Side-chain swaps in a nanobody against a Nudix hydrolase

The starting design is a 112-residue nanobody modelled against a Nudix hydrolase from Rhodobacterales, with its three CDR loops and part of its framework lying across a helix and the neighbouring strands and loops. All structures and binding outcomes here come from computation rather than measurement.

Target: MAALCHRGQGDAKEYLLVTSRDTGRWIIPKGWPIRGLSSNETALQEAWEEAGVTKGRASERPIGMYTYQKRRDTGLCIPVETLVYSVSVAEVADEFPEVEERTRKWVNAADAAEMVQEPELKAILRDQ

Starting nanobody: EVQLVESGGGLVQAGGSLRLSCVASGIILGNYPHAWYRQPPGNERDWVATIYRDKTFYADSVKGRFTVSRDNAKNTLYLQMNSLEPEDTATYYCWDLVRQIWGQGTLVTVSS

Predicted complex (target, then binder):
């Protein structure tokens, strides 16, 4: 599950990107299904863990899907399909679980689409 | 029916201690992120502390005085408040981050 976190309205609307821990590429918060959580709750927990989102509302249904490449310990990359949930953010924290491992940045949709690498994720951002 | 219910608030003298409890029903607290917030009279809710798995995070104003903990067997979140000051007077709320649920609050009044 992935969280497309956003704040603001109209021309001021911004999207929250973080750097991946392995390569430093710009991504949105994402992770595997979590036992005991629904898919949108999982998106909120990943947004907290990776980007410090403390208050937000996740959509009930995904707004899209994209595939990314995950590098395994062996060096082998596998494709991973990820559902994307929209998260309207009310609050972020400066201290959060992965603050020392990731950089986060608020950017407009056009800049976000240029910064991420996955074609389907670019398309989701450009439809915003 | 999912609920978070705070208790343990009351009147305490400056320098005193209180332990707040937040009992969850209809959900399991588990290792999911949970927080304490407080709302001083006439002000907005301010973040106090967060617990997630084995990690805790604190606002600067409470570091060294407050400790957040969780007892999963009792499905209860705790806030141990030591060296209380009049500025700590507020209604204290627990927050389930992933489920976006507030408790009803418990009032703490610290007299000088």
């Amino acid at each position: 599950m992935a969280a497309l976190c956003h704040r603001g309205q109209g021309d001021a609307k911004e999207y929250l990107l973080v750097t991946s821990r392995d390569t430093g590429r710009w991504i949105i918060p994402k992770g595997w299904p979590i036992r005991g959580l629904s898919s949108n709750e999982t998106a909120l927990q990943e947004a907290w863990e990776e980007a410090g989102v403390t208050k937000g509302r996740a959509s009930e249904r995904p707004i899209g899907m994209y595939t990314y490449q995950k590098r395994r310990d062996t060096g082998l990359c596998i494709p991973v399909e990820t559902l994307v949930y929209s998260v309207s953010v009310a609050e972020v924290a400066d201290e959060f679980p992965e603050v020392e491992e990731r950089t986060r940045k608020w950017v407009n949709a056009a800049d976000a689409a240029e910064m991420v690498q996955e074609p389907e994720l670019k398309a989701i951002l450009r439809d915003q | 029916e999912v609920q978070l219910v705070e208790s343990g608030g009351g009147l305490v003298q400056a320098g005193g201690s209180l332990r707040l409890s937040c009992v969850a029903s209809g959900i399991i607290l588990g290792n999911y992120p949970h927080a304490w917030y407080r709302q001083p009279p006439g002000n907005e809710r301010d973040w106090v502390a967060t617990i997630y798995r084995d990690k805790t995070f604190y606002a600067d104003s409470v570091k060294g005085r407050f400790t957040v903990s969780r007892d999963n067997a009792k499905n209860t979140l705790y806030l141990q408040m030591n060296s209380l000051e009049p500025e700590d007077t507020a209604t204290y709320y627990c927050w389930d981050l992933v489920r976006q649920i507030w408790g009803q609050g418990t009032l703490v009044t610290v007299s000088s």

Numbering is sequential along each chain, with no antibody scheme applied. The nanobody's Pro33, Thr50, Tyr52, Phe57 and Leu97 gather around the target's helical Trp48, while its Tyr37, Trp95 and Trp102 rest against the target's Lys55. Each mutant is compared with the current lead, initially this design.

What follows from changing tyrosine 52 to arginine in CDR2? Predicted binding is sharply reduced. The tyrosine hydrogen-bonds to the target's Gln45 and Glu49 and lies against Trp48 and Pro97, whereas the mutant cannot be placed reliably. A flexible, charged chain probably cannot replace that ring, even with a glutamate nearby.

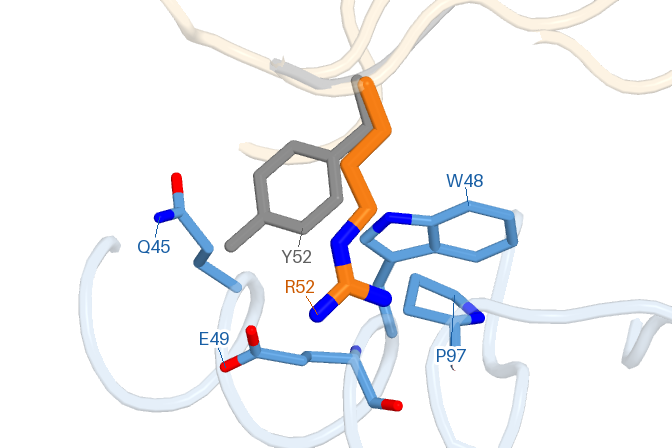
Tyrosine 52 (gray) to arginine (orange), overlaid on the earlier pose, with the target's Gln45, Trp48, Glu49 and Pro97 in blue. Only one of the repeated predictions is pictured each time, with dashes for its possible hydrogen bonds; the text follows the consensus of the predictions, so the two can differ.

Does trimming valine 98 to alanine in CDR3 matter? Predicted binding is essentially unchanged. Contact shifts from the target's Gln45 to Leu37. The nanobody's Arg99 gains a backbone hydrogen bond to the target's Gly36 while its Arg53 loses a salt bridge to Glu49, which may even out.

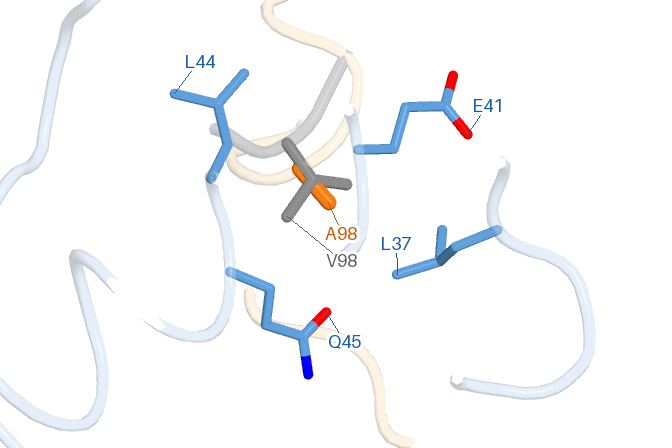
Valine 98 to alanine, near the target's Leu37, Leu44 and Gln45.

How does tyrosine 58 to aspartate in CDR2 fare alongside glutamine 100 to threonine in CDR3? The mutant outperforms in silico and becomes the current lead. Position 58 only grazes the target's Glu95 either way, and threonine loses glutamine's hydrogen bond to the Gly56 backbone. Elsewhere, the nanobody's Tyr37 trades packing against Glu91 for a hydrogen bond to Thr54, and its Val98 reaches Leu44. Resettling may explain the gain, but neither swap can be credited alone.

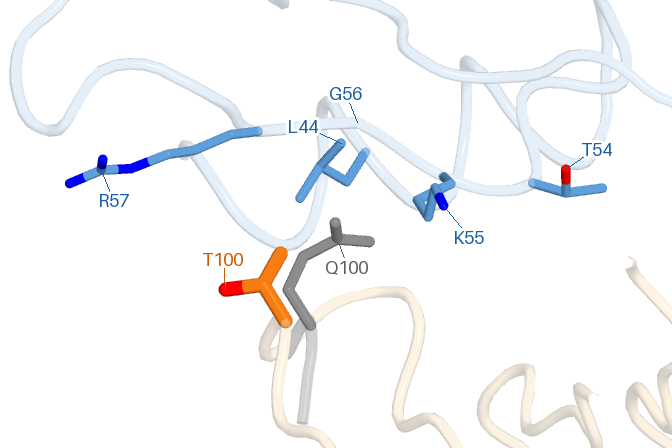
Glutamine 100 to threonine, beside the target's Leu44, Gly56 and Arg57.

What about tyrosine 52 to lysine with leucine 97 to tryptophan in CDR3? Predicted binding is greatly reduced, and no dependable pose emerges. Lysine removes the ring beside the target's Gln45 and Glu49, while tryptophan may crowd the space leucine fills by Trp48 and Thr54. Either could be responsible.

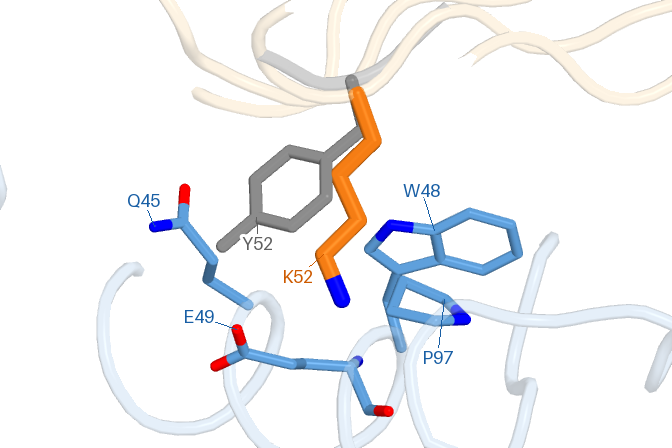
Tyrosine 52 to lysine, overlaid on the earlier pose near the target's Gln45, Trp48 and Glu49.

And tyrosine 32 to tryptophan in CDR1 with leucine 97 to glutamine? This mutant underperforms badly in silico, leaving its placement uncertain. Tyr32 touches the target's Leu37 and hydrogen-bonds to the Arg35 backbone. A bulkier ring there, or a polar amide beside the target's Trp48, could spoil the fit.

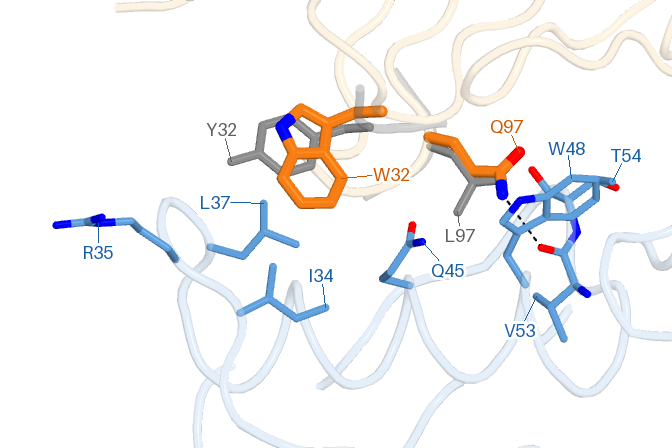
Tyrosine 32 to tryptophan and leucine 97 to glutamine, with the target's Arg35, Leu37, Trp48 and Thr54.

What comes of phenylalanine 57 to methionine in CDR2 plus threonine 100 to isoleucine? Predicted binding is heavily reduced, with no trustworthy pose. Thr100 makes only glancing contact, but Phe57 nestles among the target's Trp48, Glu95, Phe96 and Pro97. Losing its flat face is a plausible cause, though not an isolated one.

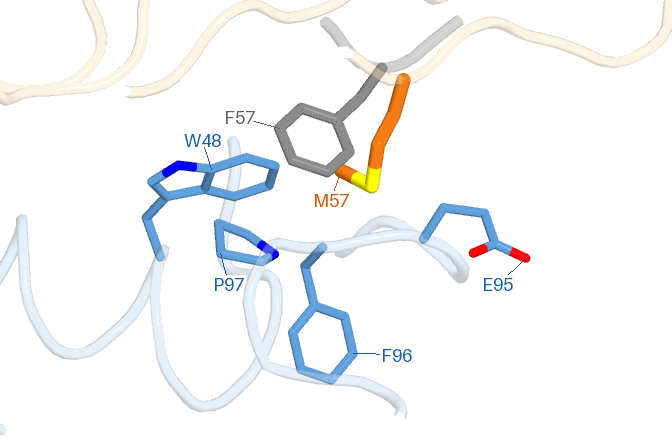
Phenylalanine 57 to methionine, among the target's Trp48, Glu95, Phe96 and Pro97.

How does arginine 99 to lysine in CDR3 compare? It underperforms in silico. Lysine forms a salt bridge with the target's Glu41, which arginine only brushes. However, the nanobody's Tyr32 loses its hydrogen bond, Val98 leaves the target's Leu44, and Leu97 shifts from Thr54 to Lys55. The new charge pair apparently does not repay the rearrangement.

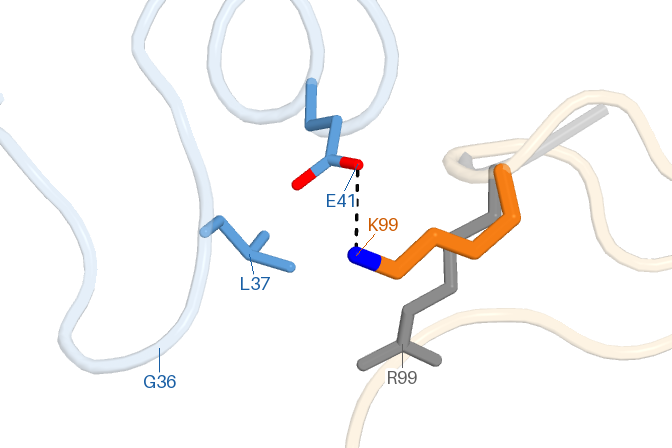
Arginine 99 to lysine, near the target's Gly36, Leu37 and Glu41.

What if phenylalanine 57 to methionine comes with valine 98 to threonine? Again predicted binding is steeply reduced, and the pose is unreliable. Threonine adds a hydroxyl where valine meets the target's Leu44 and Gln45. The recurrence casts suspicion on methionine without clearing either accompanying swap.

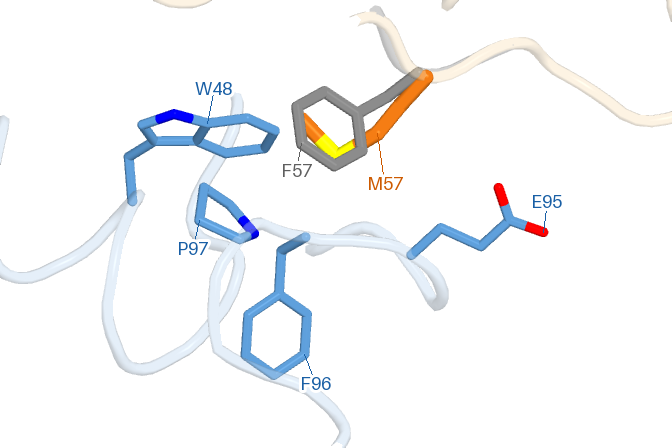
Phenylalanine 57 to methionine, overlaid on the earlier pose by the target's Trp48, Phe96 and Pro97.

What does tyrosine 32 to phenylalanine do? It leaves predicted binding about unchanged. The ring still touches the target's Leu37, but the hydrogen bond to Arg35 goes, and the nanobody's Asp58 gains a backbone hydrogen bond with Glu95. The hydroxyl appears dispensable, and the current lead stays.

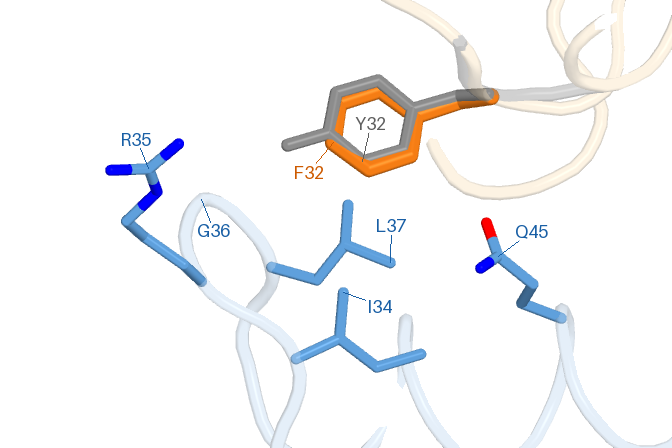
Tyrosine 32 to phenylalanine, beside the target's Arg35 and Leu37.

How about phenylalanine 57 to tyrosine with valine 98 to leucine? Predicted binding is improved, and both swaps enter the current lead. Tyrosine keeps the same target neighbours, while the longer leucine adds Leu37 and Glu41 to valine's Leu44 and Gln45. Fuller packing may outweigh the loss of the nanobody's Tyr32 hydrogen bond, although the swaps are not tested separately.

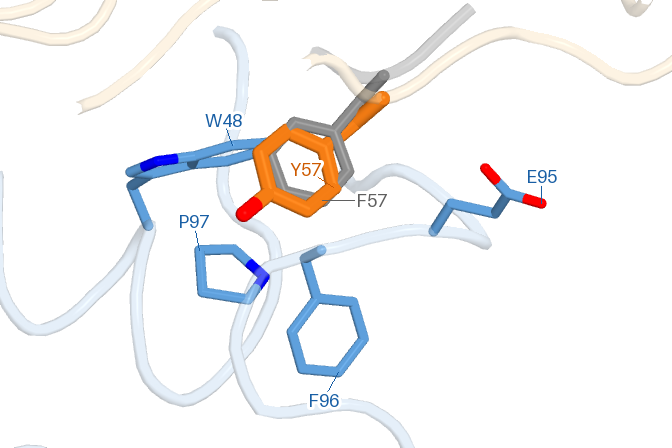
Phenylalanine 57 to tyrosine, with the target's Trp48, Glu95, Phe96 and Pro97.

What happens on changing leucine 98 to arginine? The mutant falls far behind in silico and has no convincing pose. Although the target's Glu41 is close, leucine sits against Leu37 and Leu44, a greasy patch likely ill suited to a long, charged side chain.

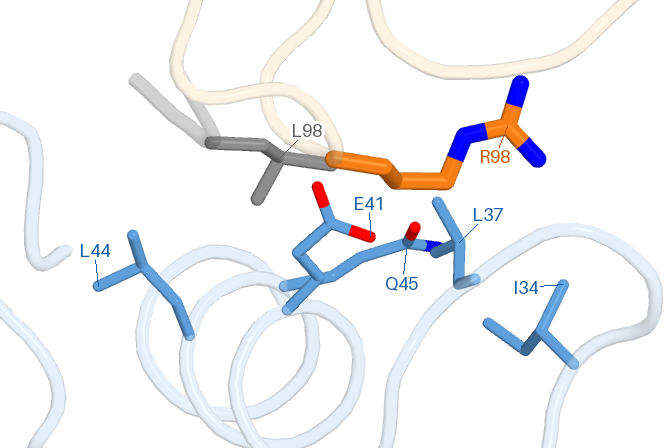
Leucine 98 to arginine, near the target's Leu37, Glu41 and Leu44.

And arginine 99 to tyrosine? Predicted binding is much reduced. In the current lead, arginine forms a salt bridge with the target's Glu41, while tyrosine finds no lasting partner. The nanobody's Tyr32, Leu97 and Thr100 also lose packing, suggesting that arginine helps seat the surrounding loops.

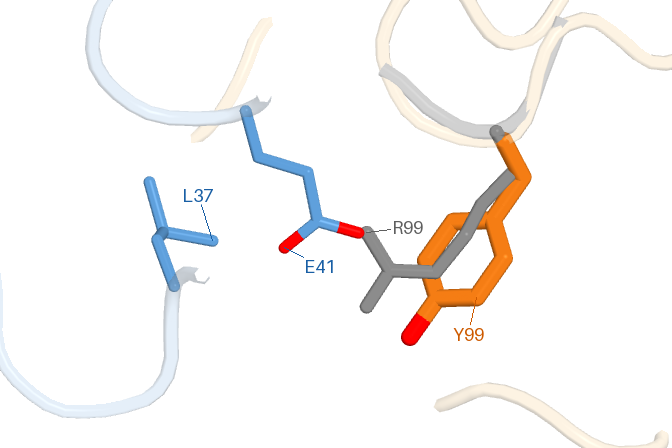
Arginine 99 to tyrosine, with the target's Leu37 and Glu41.

What is the effect of threonine 100 to aspartate? It underperforms by a wide margin in silico, with no reliable placement. Threonine by now touches and hydrogen-bonds to the target's Arg57. Aspartate might seem a natural partner for that arginine, so the contacts leave this result unexplained.

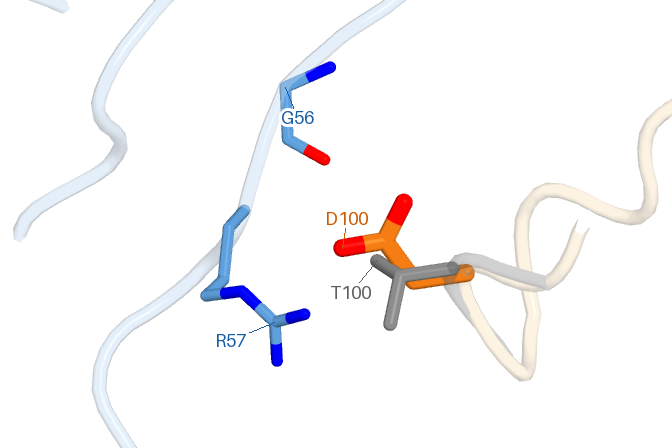
Threonine 100 to aspartate, overlaid on the earlier pose beside the target's Gly56 and Arg57.

What about returning threonine 100 to glutamine? Predicted binding is improved, making this the current lead. Glutamine stays against the target's Arg57 but hydrogen-bonds to the Gly56 backbone instead. Its longer, neutral amide seems to suit this strand, despite some packing lost at the nanobody's Pro33, Trp95 and Leu98.

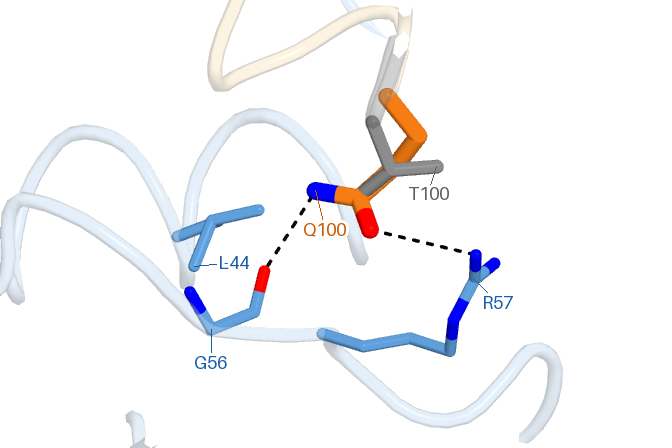
Threonine 100 to glutamine, near the target's Leu44, Gly56 and Arg57.

How do arginine 53 to lysine and aspartate 54 to glycine, both in CDR2, fare together? Predicted binding is effectively unchanged, so neither is kept. Lysine forms a salt bridge with the target's Glu49, which arginine merely skims, and position 54 stays out of contact. A charge pair at the rim may be worth little because water competes for it.

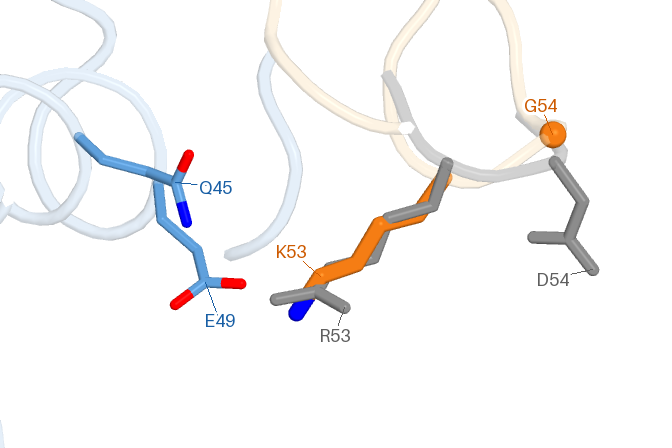
Arginine 53 to lysine and aspartate 54 to glycine, with the target's Gln45 and Glu49.

What results from tyrosine 52 to phenylalanine with leucine 97 to lysine? The mutant strongly underperforms in silico, and its pose is doubtful. Phenylalanine lacks the hydroxyl for bonding to the target's Gln45 and Glu49, and lysine brings positive charge to where leucine now meets Leu44 and Lys55. Both could hurt.

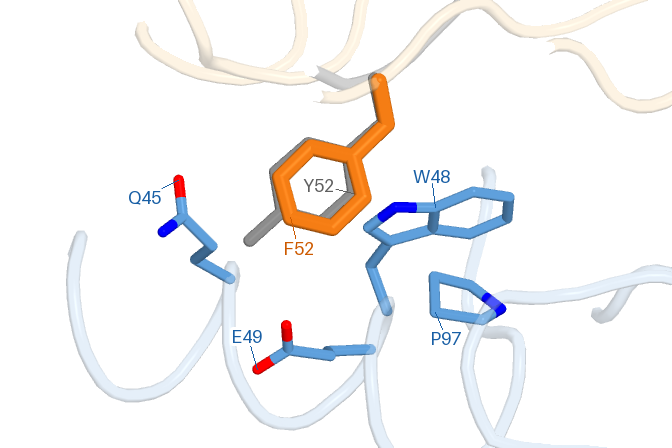
Tyrosine 52 to phenylalanine, overlaid on the earlier pose by the target's Gln45, Trp48 and Glu49.

What of histidine 34 to threonine in CDR1 with aspartate 54 to glycine? Predicted binding is severely reduced. Neither position holds a stable target contact before or after, and the nanobody's Tyr37 loses its packing against Lys55. That hardly explains so large a drop. Since the glycine was tolerated earlier, His34 may support the nanobody's own shape.

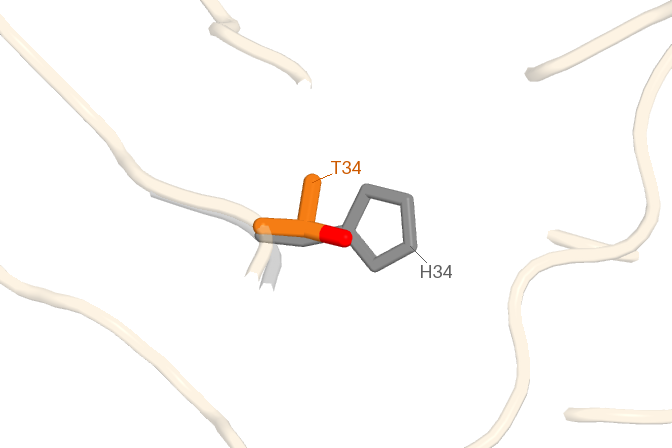
Histidine 34 to threonine, with no target residue close enough to show.

The best design overall is the lead with Gln100 restored. It differs from the start by Tyr57, Asp58 and Leu98, has a confidently modelled interface, and far outperforms the starting nanobody in silico.

Final nanobody: EVQLVESGGGLVQAGGSLRLSCVASGIILGNYPHAWYRQPPGNERDWVATIYRDKTYDADSVKGRFTVSRDNAKNTLYLQMNSLEPEDTATYYCWDLLRQIWGQGTLVTVSS

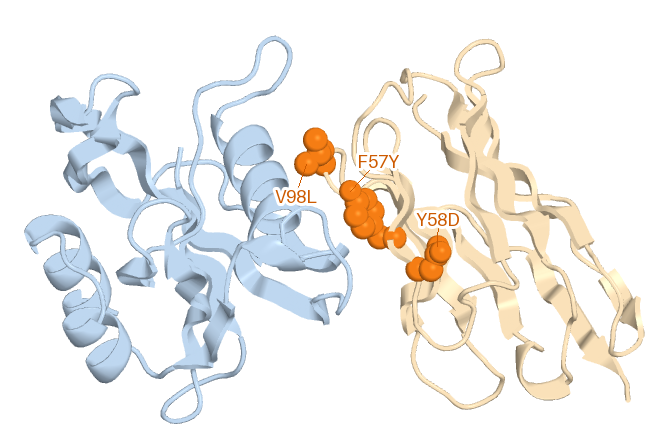
The final complex, with the target pale blue, the nanobody pale orange and side chains differing from the start as orange spheres.

For this target, the predictions favor aromatic rings around its Trp48 and Pro97: tyrosine at nanobody position 52, bonding to Gln45 and Glu49, and tyrosine or phenylalanine at 57. They favor leucines at 97 and 98 against the target's Leu44 and its neighbours, arginine at 99, and glutamine at 100 to reach the Gly56 backbone. Position 32 accepts tyrosine or phenylalanine against Leu37. The nanobody's Tyr37, Trp47, Trp95 and Trp102 along the target's Thr54 and Lys55, and its Lys63 paired with Glu95, also carry the modelled interface, though none was varied.

The predictions argue against arginine at 52 or 98, aspartate at 100, and lysine or tyrosine at 99. Evidence from paired swaps also urges caution with methionine at 57 and with replacing Leu97 or His34. Here, close packing and well-placed hydrogen bonds appear more useful than an added salt bridge.